# Shaping an antibody interface against YgiN

The target is the quinol monooxygenase YgiN from Pseudonocardia endophytica: MVARYRTAPADADDVARLLVDYAPQVRDEPGCVSFVAARSPDDPASFVLLEHYRDQSAFDQHVNSEHYAAVARDKIRPLLTERAVEFYDTVE

The starting binder is an antibody Fv: VH: QVQLQESGPGLVKPSQTLSLTCTVSAYSITGGGTWNWIRQHPGKGLEWIGYILSSGRIIYNPSLKSRVTISRDTSKNQFSLKLSSVTAADTAVYYCARMGKKGSDSSWGQGTTLTVSS VL: DIQMTQSPSSLSASVGDRVTITCRASQNILNDLAWYQQKPGKVPKPLIYSASNLQSGVPSRFSGSGSGTDFTLTISSLQPEDVATYFCHQEGSQNWTFGAGTKLELK

Modelled complex:
Amino acid sequence: MVARYRTAPADADDVARLLVDYAPQVRDEPGCVSFVAARSPDDPASFVLLEHYRDQSAFDQHVNSEHYAAVARDKIRPLLTERAVEFYDTVE
Amino acid sequence: QVQLQESGPGLVKPSQTLSLTCTVSAYSITGGGTWNWIRQHPGKGLEWIGYILSSGRIIYNPSLKSRVTISRDTSKNQFSLKLSSVTAADTAVYYCARMGKKGSDSSWGQGTTLTVSS
Amino acid sequence: DIQMTQSPSSLSASVGDRVTITCRASQNILNDLAWYQQKPGKVPKPLIYSASNLQSGVPSRFSGSGSGTDFTLTISSLQPEDVATYFCHQEGSQNWTFGAGTKLELK
């Protein structure tokens, strides 16, 4: 999954800090293969998340996790002016 | 279970400022979730006005932002709406609501009817 | 902005019927969708949060399913007290939007 975030300029640093806190919790999920959150150097209010889960069941567990609700939903999402997600199958 | 109750005037004249207060009981407004103002025009659907995070960060509907002020008083466990320069188009039922904690339920107040009459 | 297309706009069914109402989002919102019931002259009542989780006190005949862009509210066996307008609500970003509603009536 690829997620693209945009924030108001004033909220960008808060979202970056929240992603630093959030990323290790996602990586600890048994079904998470990888999770990378990156911030655009040219547009500090723009972020991309590269997320890889083993299968659909692993992704369903991710969105139903406590850390998803406590951090991604309750703290990060209210600061996002734009949020887009796209799904891909790995070519391998 | 959290309980919410709207209070304010039922009738406001055009160009005046509407002021509504939501009193919250059985839960602290700093305890999590979002604290919302939502309205429903006669015979129409719901329109989101804005919300406060438990942190105090306030997010407004862009279409209303120039006329809306939302605030809270944590000591009274209350949050408030001010809508300036009202017109007949602002006639609606106004609700306060708590939404979105740990994927948990939402709670709505009873609603209060505002009529803007010339 | 995320557009919510709710269908049907109205529907008549008999007691005991299985009722299905759908919402479609203009972009992927994962499971960030809620369902509400509003009876005439009453406040909206929450039914479902996060696409599929029943609110406390909601009868088990109600269920929600779907993720991404396509979402469904199902009433497994319609009861007379289920006559209402049903709305979906997306929470995918700051700019929350509601579906236009589905008015459910008895035949």

The site spans a largely helical stretch of the target, from Phe59 to Leu79, and continues through the strand residues Thr81, Arg83 and Val85 to Phe87. Numbering runs sequentially along each chain and follows no antibody scheme. All structures and outcomes here are computed predictions, untested by experiment.

Each round mutates the working design, the best so far, and its mutations carry forward only if they improve on it.

## The light-chain CDR3 and CDR1 loops

Round 1 changes light-chain Gln94 to Arg in CDR3. It comes out far ahead in the prediction and becomes the working design. The starting antibody cannot be placed reliably on the target, whereas Arg94 now lies against target Pro78 and Thr81 and hydrogen-bonds to the Pro78 backbone. Its long stem and hydrogen-donating tip plausibly provide an anchor where the helix ends.

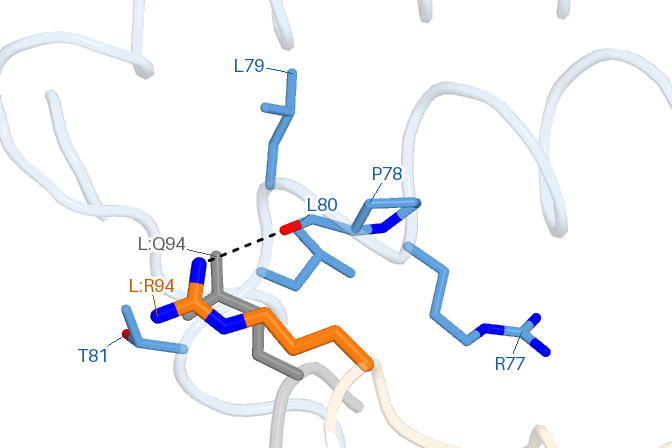
Light-chain Gln94 to Arg beside target Pro78 and Thr81, with the old side chain gray, the new one orange and target residues blue. Throughout, dashed lines are the polar contacts of just the one model drawn; the description keeps to bonds found in a majority of the models.

Round 2 changes light-chain Asn31 to Glu in CDR1 and light-chain Glu91 to Arg in CDR3. The predicted effect is strongly negative. Before the change, Asn31 hydrogen-bonds to the backbone of target Val63, and the Glu91 backbone to target Arg77; afterward, no dependable placement emerges. Repulsion from target Asp60 or Arg77 is possible, but neither mutation can be singled out.

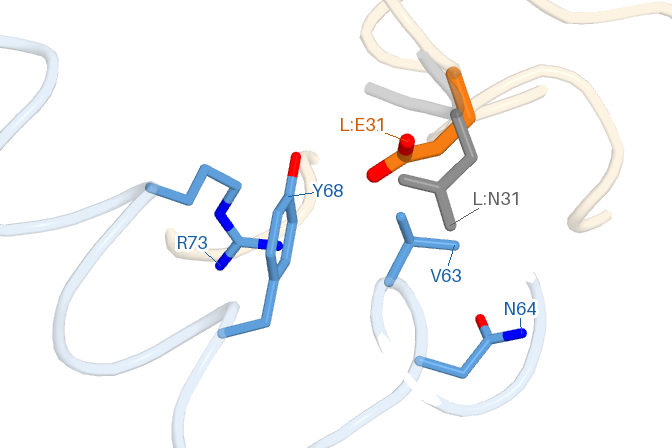
Light-chain Asn31 to Glu, with target Val63, Asn64 and Tyr68.

Round 3 changes light-chain Leu30 to Pro and Asn31 to Leu, both in CDR1. The pair is predicted to bind better and is kept. Pro30 retains leucine's contacts with target Phe59, Val85 and Phe87 but gives up Val63 and Tyr68. Leu31 loses asparagine's hydrogen bond and rests against target Phe59, Asp60 and Val63. Nearby, light-chain Asn28 gains a hydrogen bond to the target Val85 backbone. A stiffer, less polar loop may suit this hydrophobic patch.

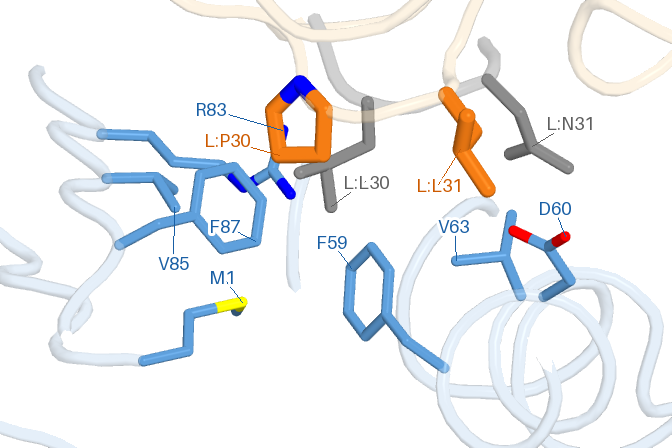
Light-chain Leu30 to Pro and Asn31 to Leu, with target Phe59, Val63, Val85 and Phe87.

## The loops around the target's helices

Round 4 changes heavy-chain Leu53 to Phe in CDR2 and heavy-chain Lys101 to Arg in CDR3. The predicted effect is about neutral, so neither is kept. Phe53 adds target Leu79 to an existing Pro78 contact, while position 101 shifts its backbone hydrogen bond from target Ala70 to Arg73. Losses elsewhere, including a salt bridge between light-chain Glu91 and target Arg73, may offset the extra packing.

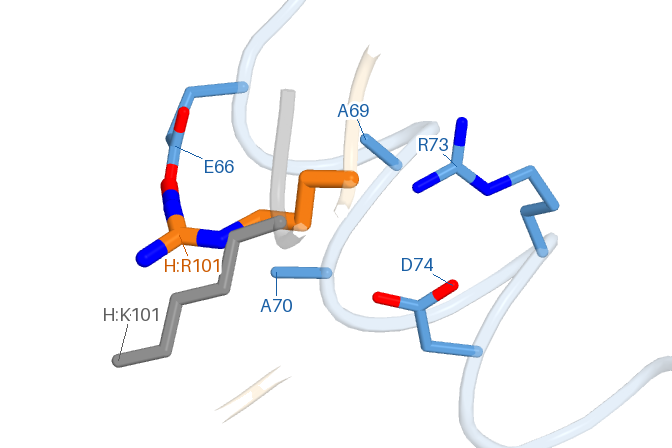
Heavy-chain Lys101 to Arg, with target Ala70 and Arg73.

Round 5 combines heavy-chain Tyr51 to Lys in CDR2 with light-chain Gln27 to His in CDR1, and comes out behind in the prediction. Tyr51 leans on target Pro78 and Gln27 hydrogen-bonds to the target Arg83 backbone, but neither replacement holds a lasting contact. Lysine may be a poor substitute for a ring against proline, and histidine may lack glutamine's flexible reach.

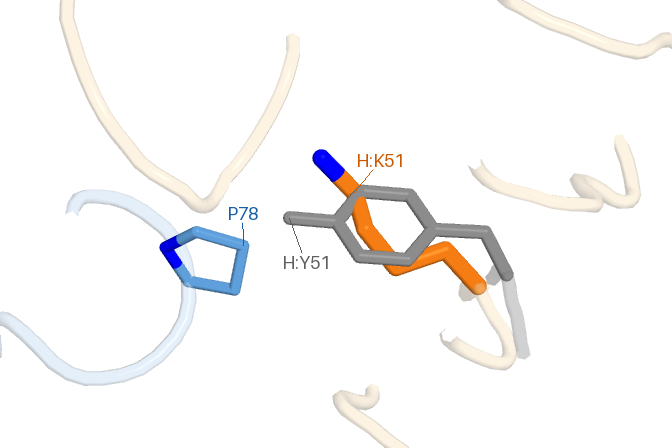
Heavy-chain Tyr51 to Lys, with target Pro78.

Round 6 changes heavy-chain Met99 to Asn and Gly103 to Thr, both in CDR3. The predicted effect is positive, and both carry forward. Position 99 only grazes the target before and after. Where glycine brushes target Ala69, Thr103 settles against it and hydrogen-bonds to target Asn64. Threonine's methyl and hydroxyl groups seem suited to these neighbors, though its contribution is not isolated.

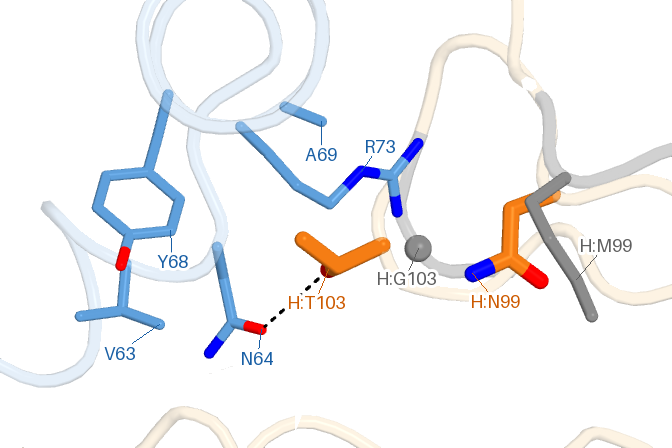
Heavy-chain Gly103 to Thr and Met99 to Asn, with target Asn64, Ala69 and Arg73.

Round 7 changes light-chain Glu91 to Leu in CDR3. It is predicted to bind better and joins the working design. The backbone hydrogen bond to target Arg77 persists, and the differences lie elsewhere. Light-chain Asn28 and Asp32 gain packing against target Phe87 and Tyr68, respectively. Heavy-chain Thr103 moves its hydrogen bond from target Asn64 to the Val63 backbone, while heavy-chain Tyr51 loosens from target Pro78. Leucine probably helps indirectly, by changing how the loops settle.

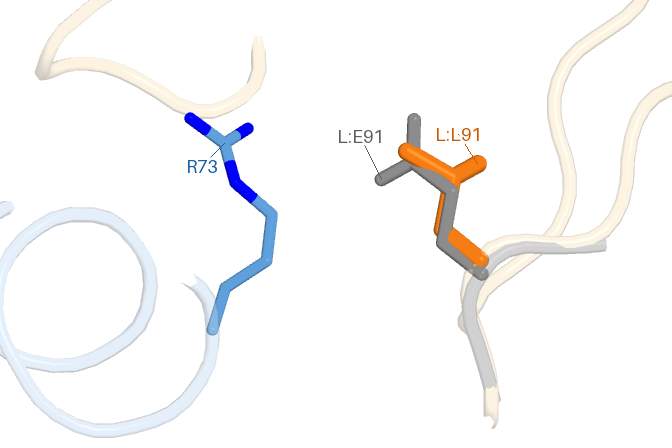
Light-chain Glu91 to Leu, with target Arg73.

Round 8 changes heavy-chain Lys102 to Met in CDR3 and falls far behind in the prediction. Both side chains lie against target Glu66, so the contacts alone do not explain the drop. Methionine is similar in size but neutral, which suggests that a positive charge near this glutamate matters.

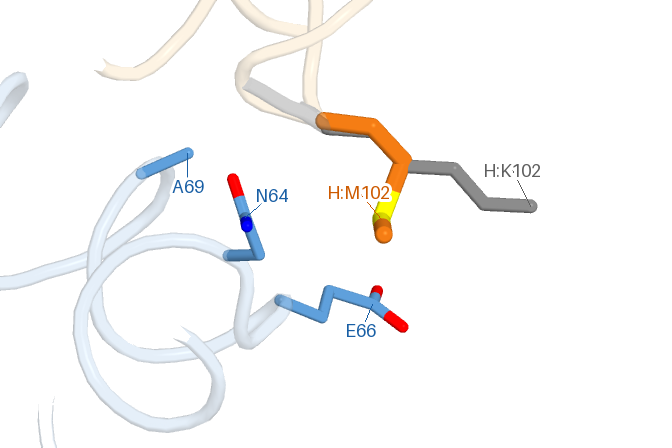
Heavy-chain Lys102 to Met, with target Asn64, Glu66 and Ala69.

Round 9 pairs heavy-chain Tyr51 to Ser in CDR2 with light-chain Ser93 to Thr in CDR3. The predicted effect is negative. Position 51 loses its faint contact with target Pro78, and Thr93, like serine, only skims the target. Light-chain Arg94 also loses its hydrogen bond to target Pro78 and its contact with Leu80, so the cost may come from disturbing a neighbor.

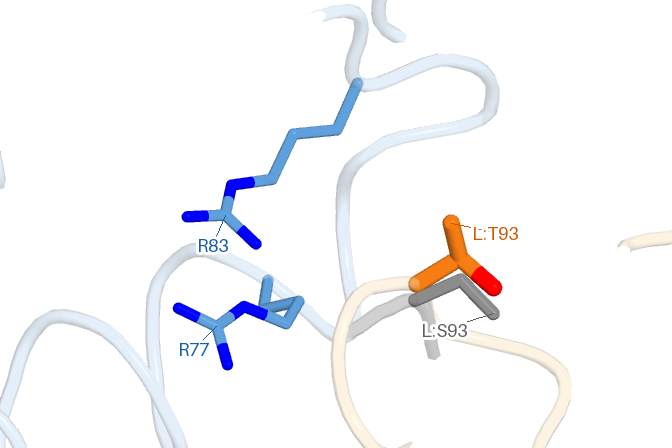
Light-chain Ser93 to Thr, with target Arg77 and Arg83.

## The light-chain framework and neighboring loops

Round 10 changes light-chain Tyr49 to His in the framework, and the variant is predicted to bind worse. Tyrosine rests against target Asn64, which the smaller histidine hardly reaches. Light-chain Asn53 also loses its hydrogen bond to target Asp60. The larger ring may support the polar network along this helix.

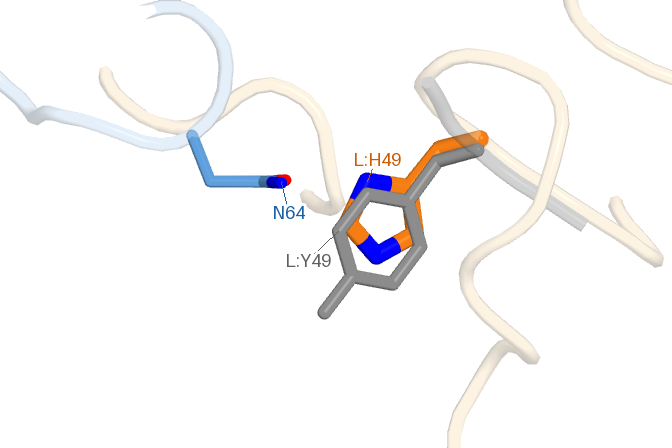
Light-chain Tyr49 to His, with target Asn64.

Round 11 changes heavy-chain Tyr51 to Leu in CDR2 and light-chain Pro30 to Leu in CDR1. It comes out far behind in the prediction. Leu51 loses touch with target Pro78, while Leu30 keeps the hydrophobic patch and adds target Met1. However, light-chain Asn28 slips off target Phe87, and light-chain Asn53 loses its bond to target Asp60. Proline's hold on loop shape may matter, although the heavy-chain mutation could also be responsible.

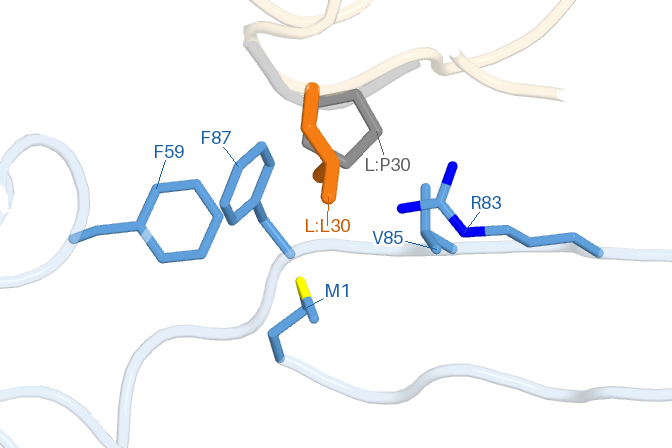
Light-chain Pro30 to Leu, with target Met1, Phe59, Val85 and Phe87.

Round 12 changes light-chain Asn28 to Gly in CDR1 and light-chain Ser50 to Ala in CDR2, with a negative predicted effect. Asn28 hydrogen-bonds to the target Val85 backbone and Ser50 to target Asn64, whereas their replacements make only glancing contact. Neither new residue has a polar side chain, a likely reason for the loss.

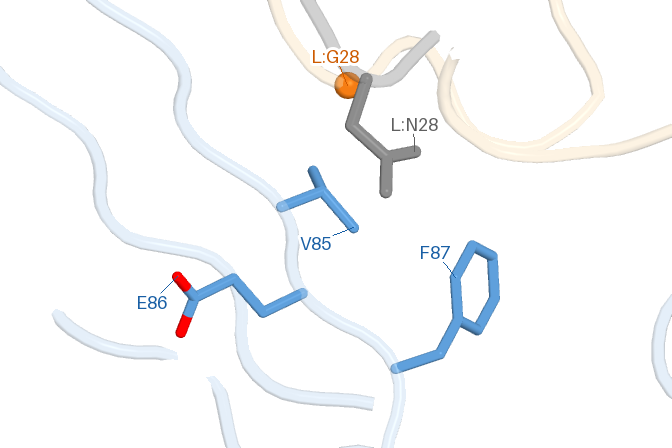
Light-chain Asn28 to Gly, with target Val85, Glu86 and Phe87.

## The target's helix end and adjoining strand

Round 13 changes heavy-chain Gly33 to Asn and Thr34 to Tyr, both in CDR1. The pair is predicted to bind much worse. The original residues just brush target Asp74. Asn33 makes no stable contact, but Tyr34 covers target Asp74 and Pro78 and hydrogen-bonds to the Arg73 backbone. Meanwhile, heavy-chain Thr103 and light-chain Ser50 lose their hydrogen bonds to the target. The added bulk may shift the antibody, gaining local contact at the expense of the wider fit.

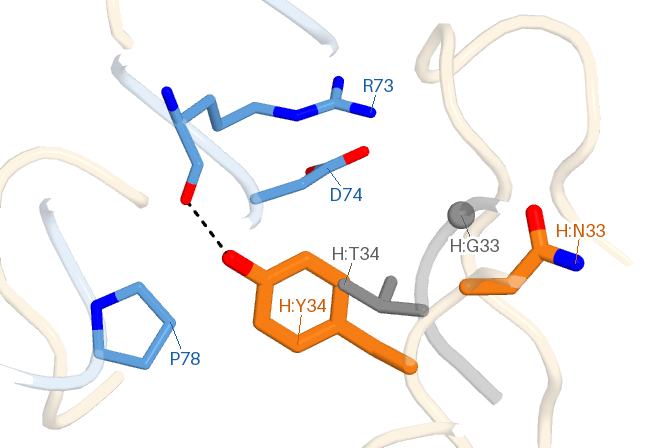
Heavy-chain Thr34 to Tyr and Gly33 to Asn, with target Arg73, Asp74 and Pro78.

Round 14 combines heavy-chain Leu53 to Met in CDR2 with light-chain Asn28 to Asp in CDR1. The predicted effect is strongly negative. Met53 keeps target Pro78 but loses Asp74, and Asp28 lets go of target Val85 and Phe87. Light-chain Arg94 also loses some packing. Aspartate lacks asparagine's side-chain hydrogen donor, which could explain the broken bond to the target backbone, though either mutation may contribute to the outcome.

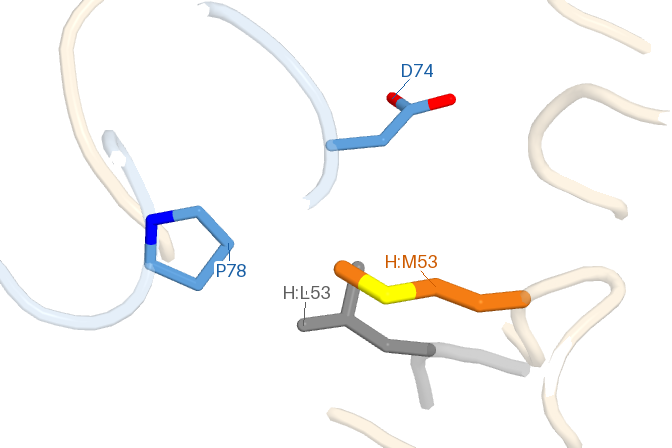
Heavy-chain Leu53 to Met, with target Asp74 and Pro78.

Round 15 changes heavy-chain Tyr51 to Leu in CDR2 and heavy-chain Thr103 to Ala in CDR3, and comes out behind in the prediction. Leu51 again loses the light touch on target Pro78. Ala103, lacking a hydroxyl, gives up the hydrogen bond to the target Val63 backbone and merely grazes the surface. Either loss could matter.

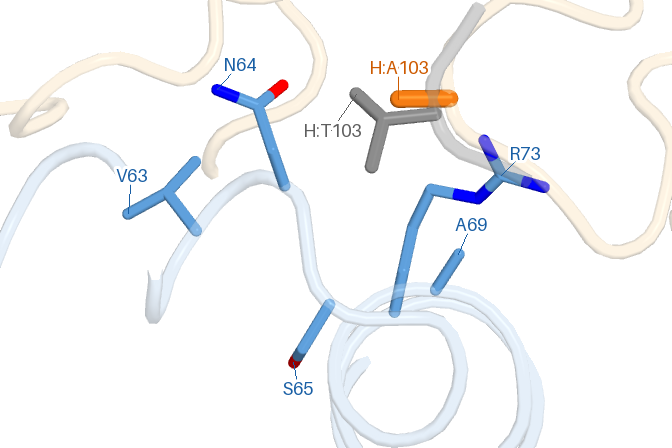
Heavy-chain Thr103 to Ala, with target Val63, Asn64 and Ala69.

Round 16 changes light-chain Gly92 to Asp in CDR3 and is predicted to bind far worse. Its backbone hydrogen bond moves from target Arg83 to Arg77, and the new side chain forms a salt bridge with Arg83. Light-chain Asp32 loses its own bridge to that arginine, while light-chain Asn28 and Arg94 lose packing. The new acid appears to compete for an already paired charge, and it may also distort the loop.

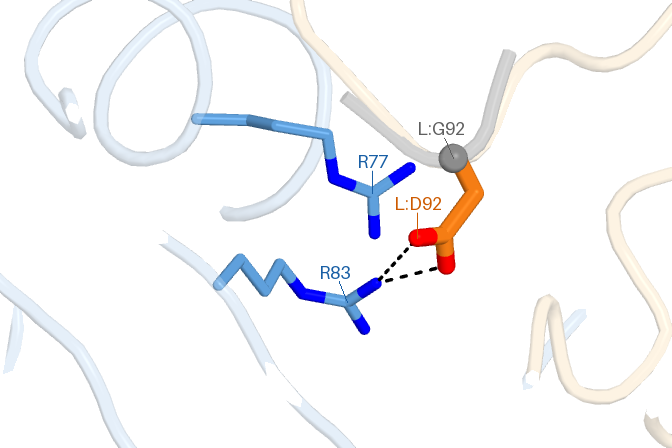
Light-chain Gly92 to Asp, with target Arg77 and Arg83.

## The whole interface

The best design overall is that of round 7, far ahead of the start in the prediction and confidently placed on the target. It carries light-chain Pro30, Leu31, Leu91 and Arg94 with heavy-chain Asn99 and Thr103.

Its sequence is: VH: QVQLQESGPGLVKPSQTLSLTCTVSAYSITGGGTWNWIRQHPGKGLEWIGYILSSGRIIYNPSLKSRVTISRDTSKNQFSLKLSSVTAADTAVYYCARNGKKTSDSSWGQGTTLTVSS VL: DIQMTQSPSSLSASVGDRVTITCRASQNIPLDLAWYQQKPGKVPKPLIYSASNLQSGVPSRFSGSGSGTDFTLTISSLQPEDVATYFCHQLGSRNWTFGAGTKLELK

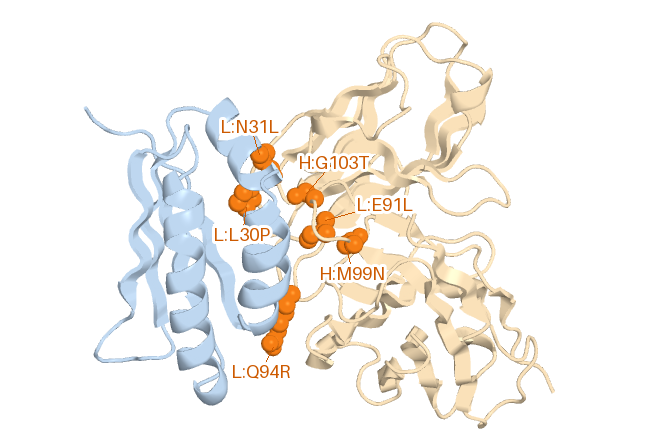
The final complex, with the target pale blue, the binder pale orange and side chains that differ from the start as orange spheres.

The predictions favor an interface carried largely by the light chain. Arginine at light-chain 94 grips target Pro78, Leu80 and Thr81, and nonpolar light-chain Pro30 and Leu31 cover the patch around target Phe59. Leucine is preferred to glutamate at light-chain 91. Light-chain Asp32 pairs with target Arg77 and Arg83, while light-chain Asn28, Ser50 and Asn53 supply hydrogen bonds and Tyr49 supplies an aromatic face.

On the heavy chain, they favor positive Lys102 beside target Glu66 and, less certainly, a hydroxyl at 103 and the retention of Tyr51 and Leu53 near target Pro78. They argue against an acid at light-chain 92 and, from paired mutations only, against acids at light-chain 28 and 31 or bulk at heavy-chain 33 and 34. Judge each new contact together with those it displaces.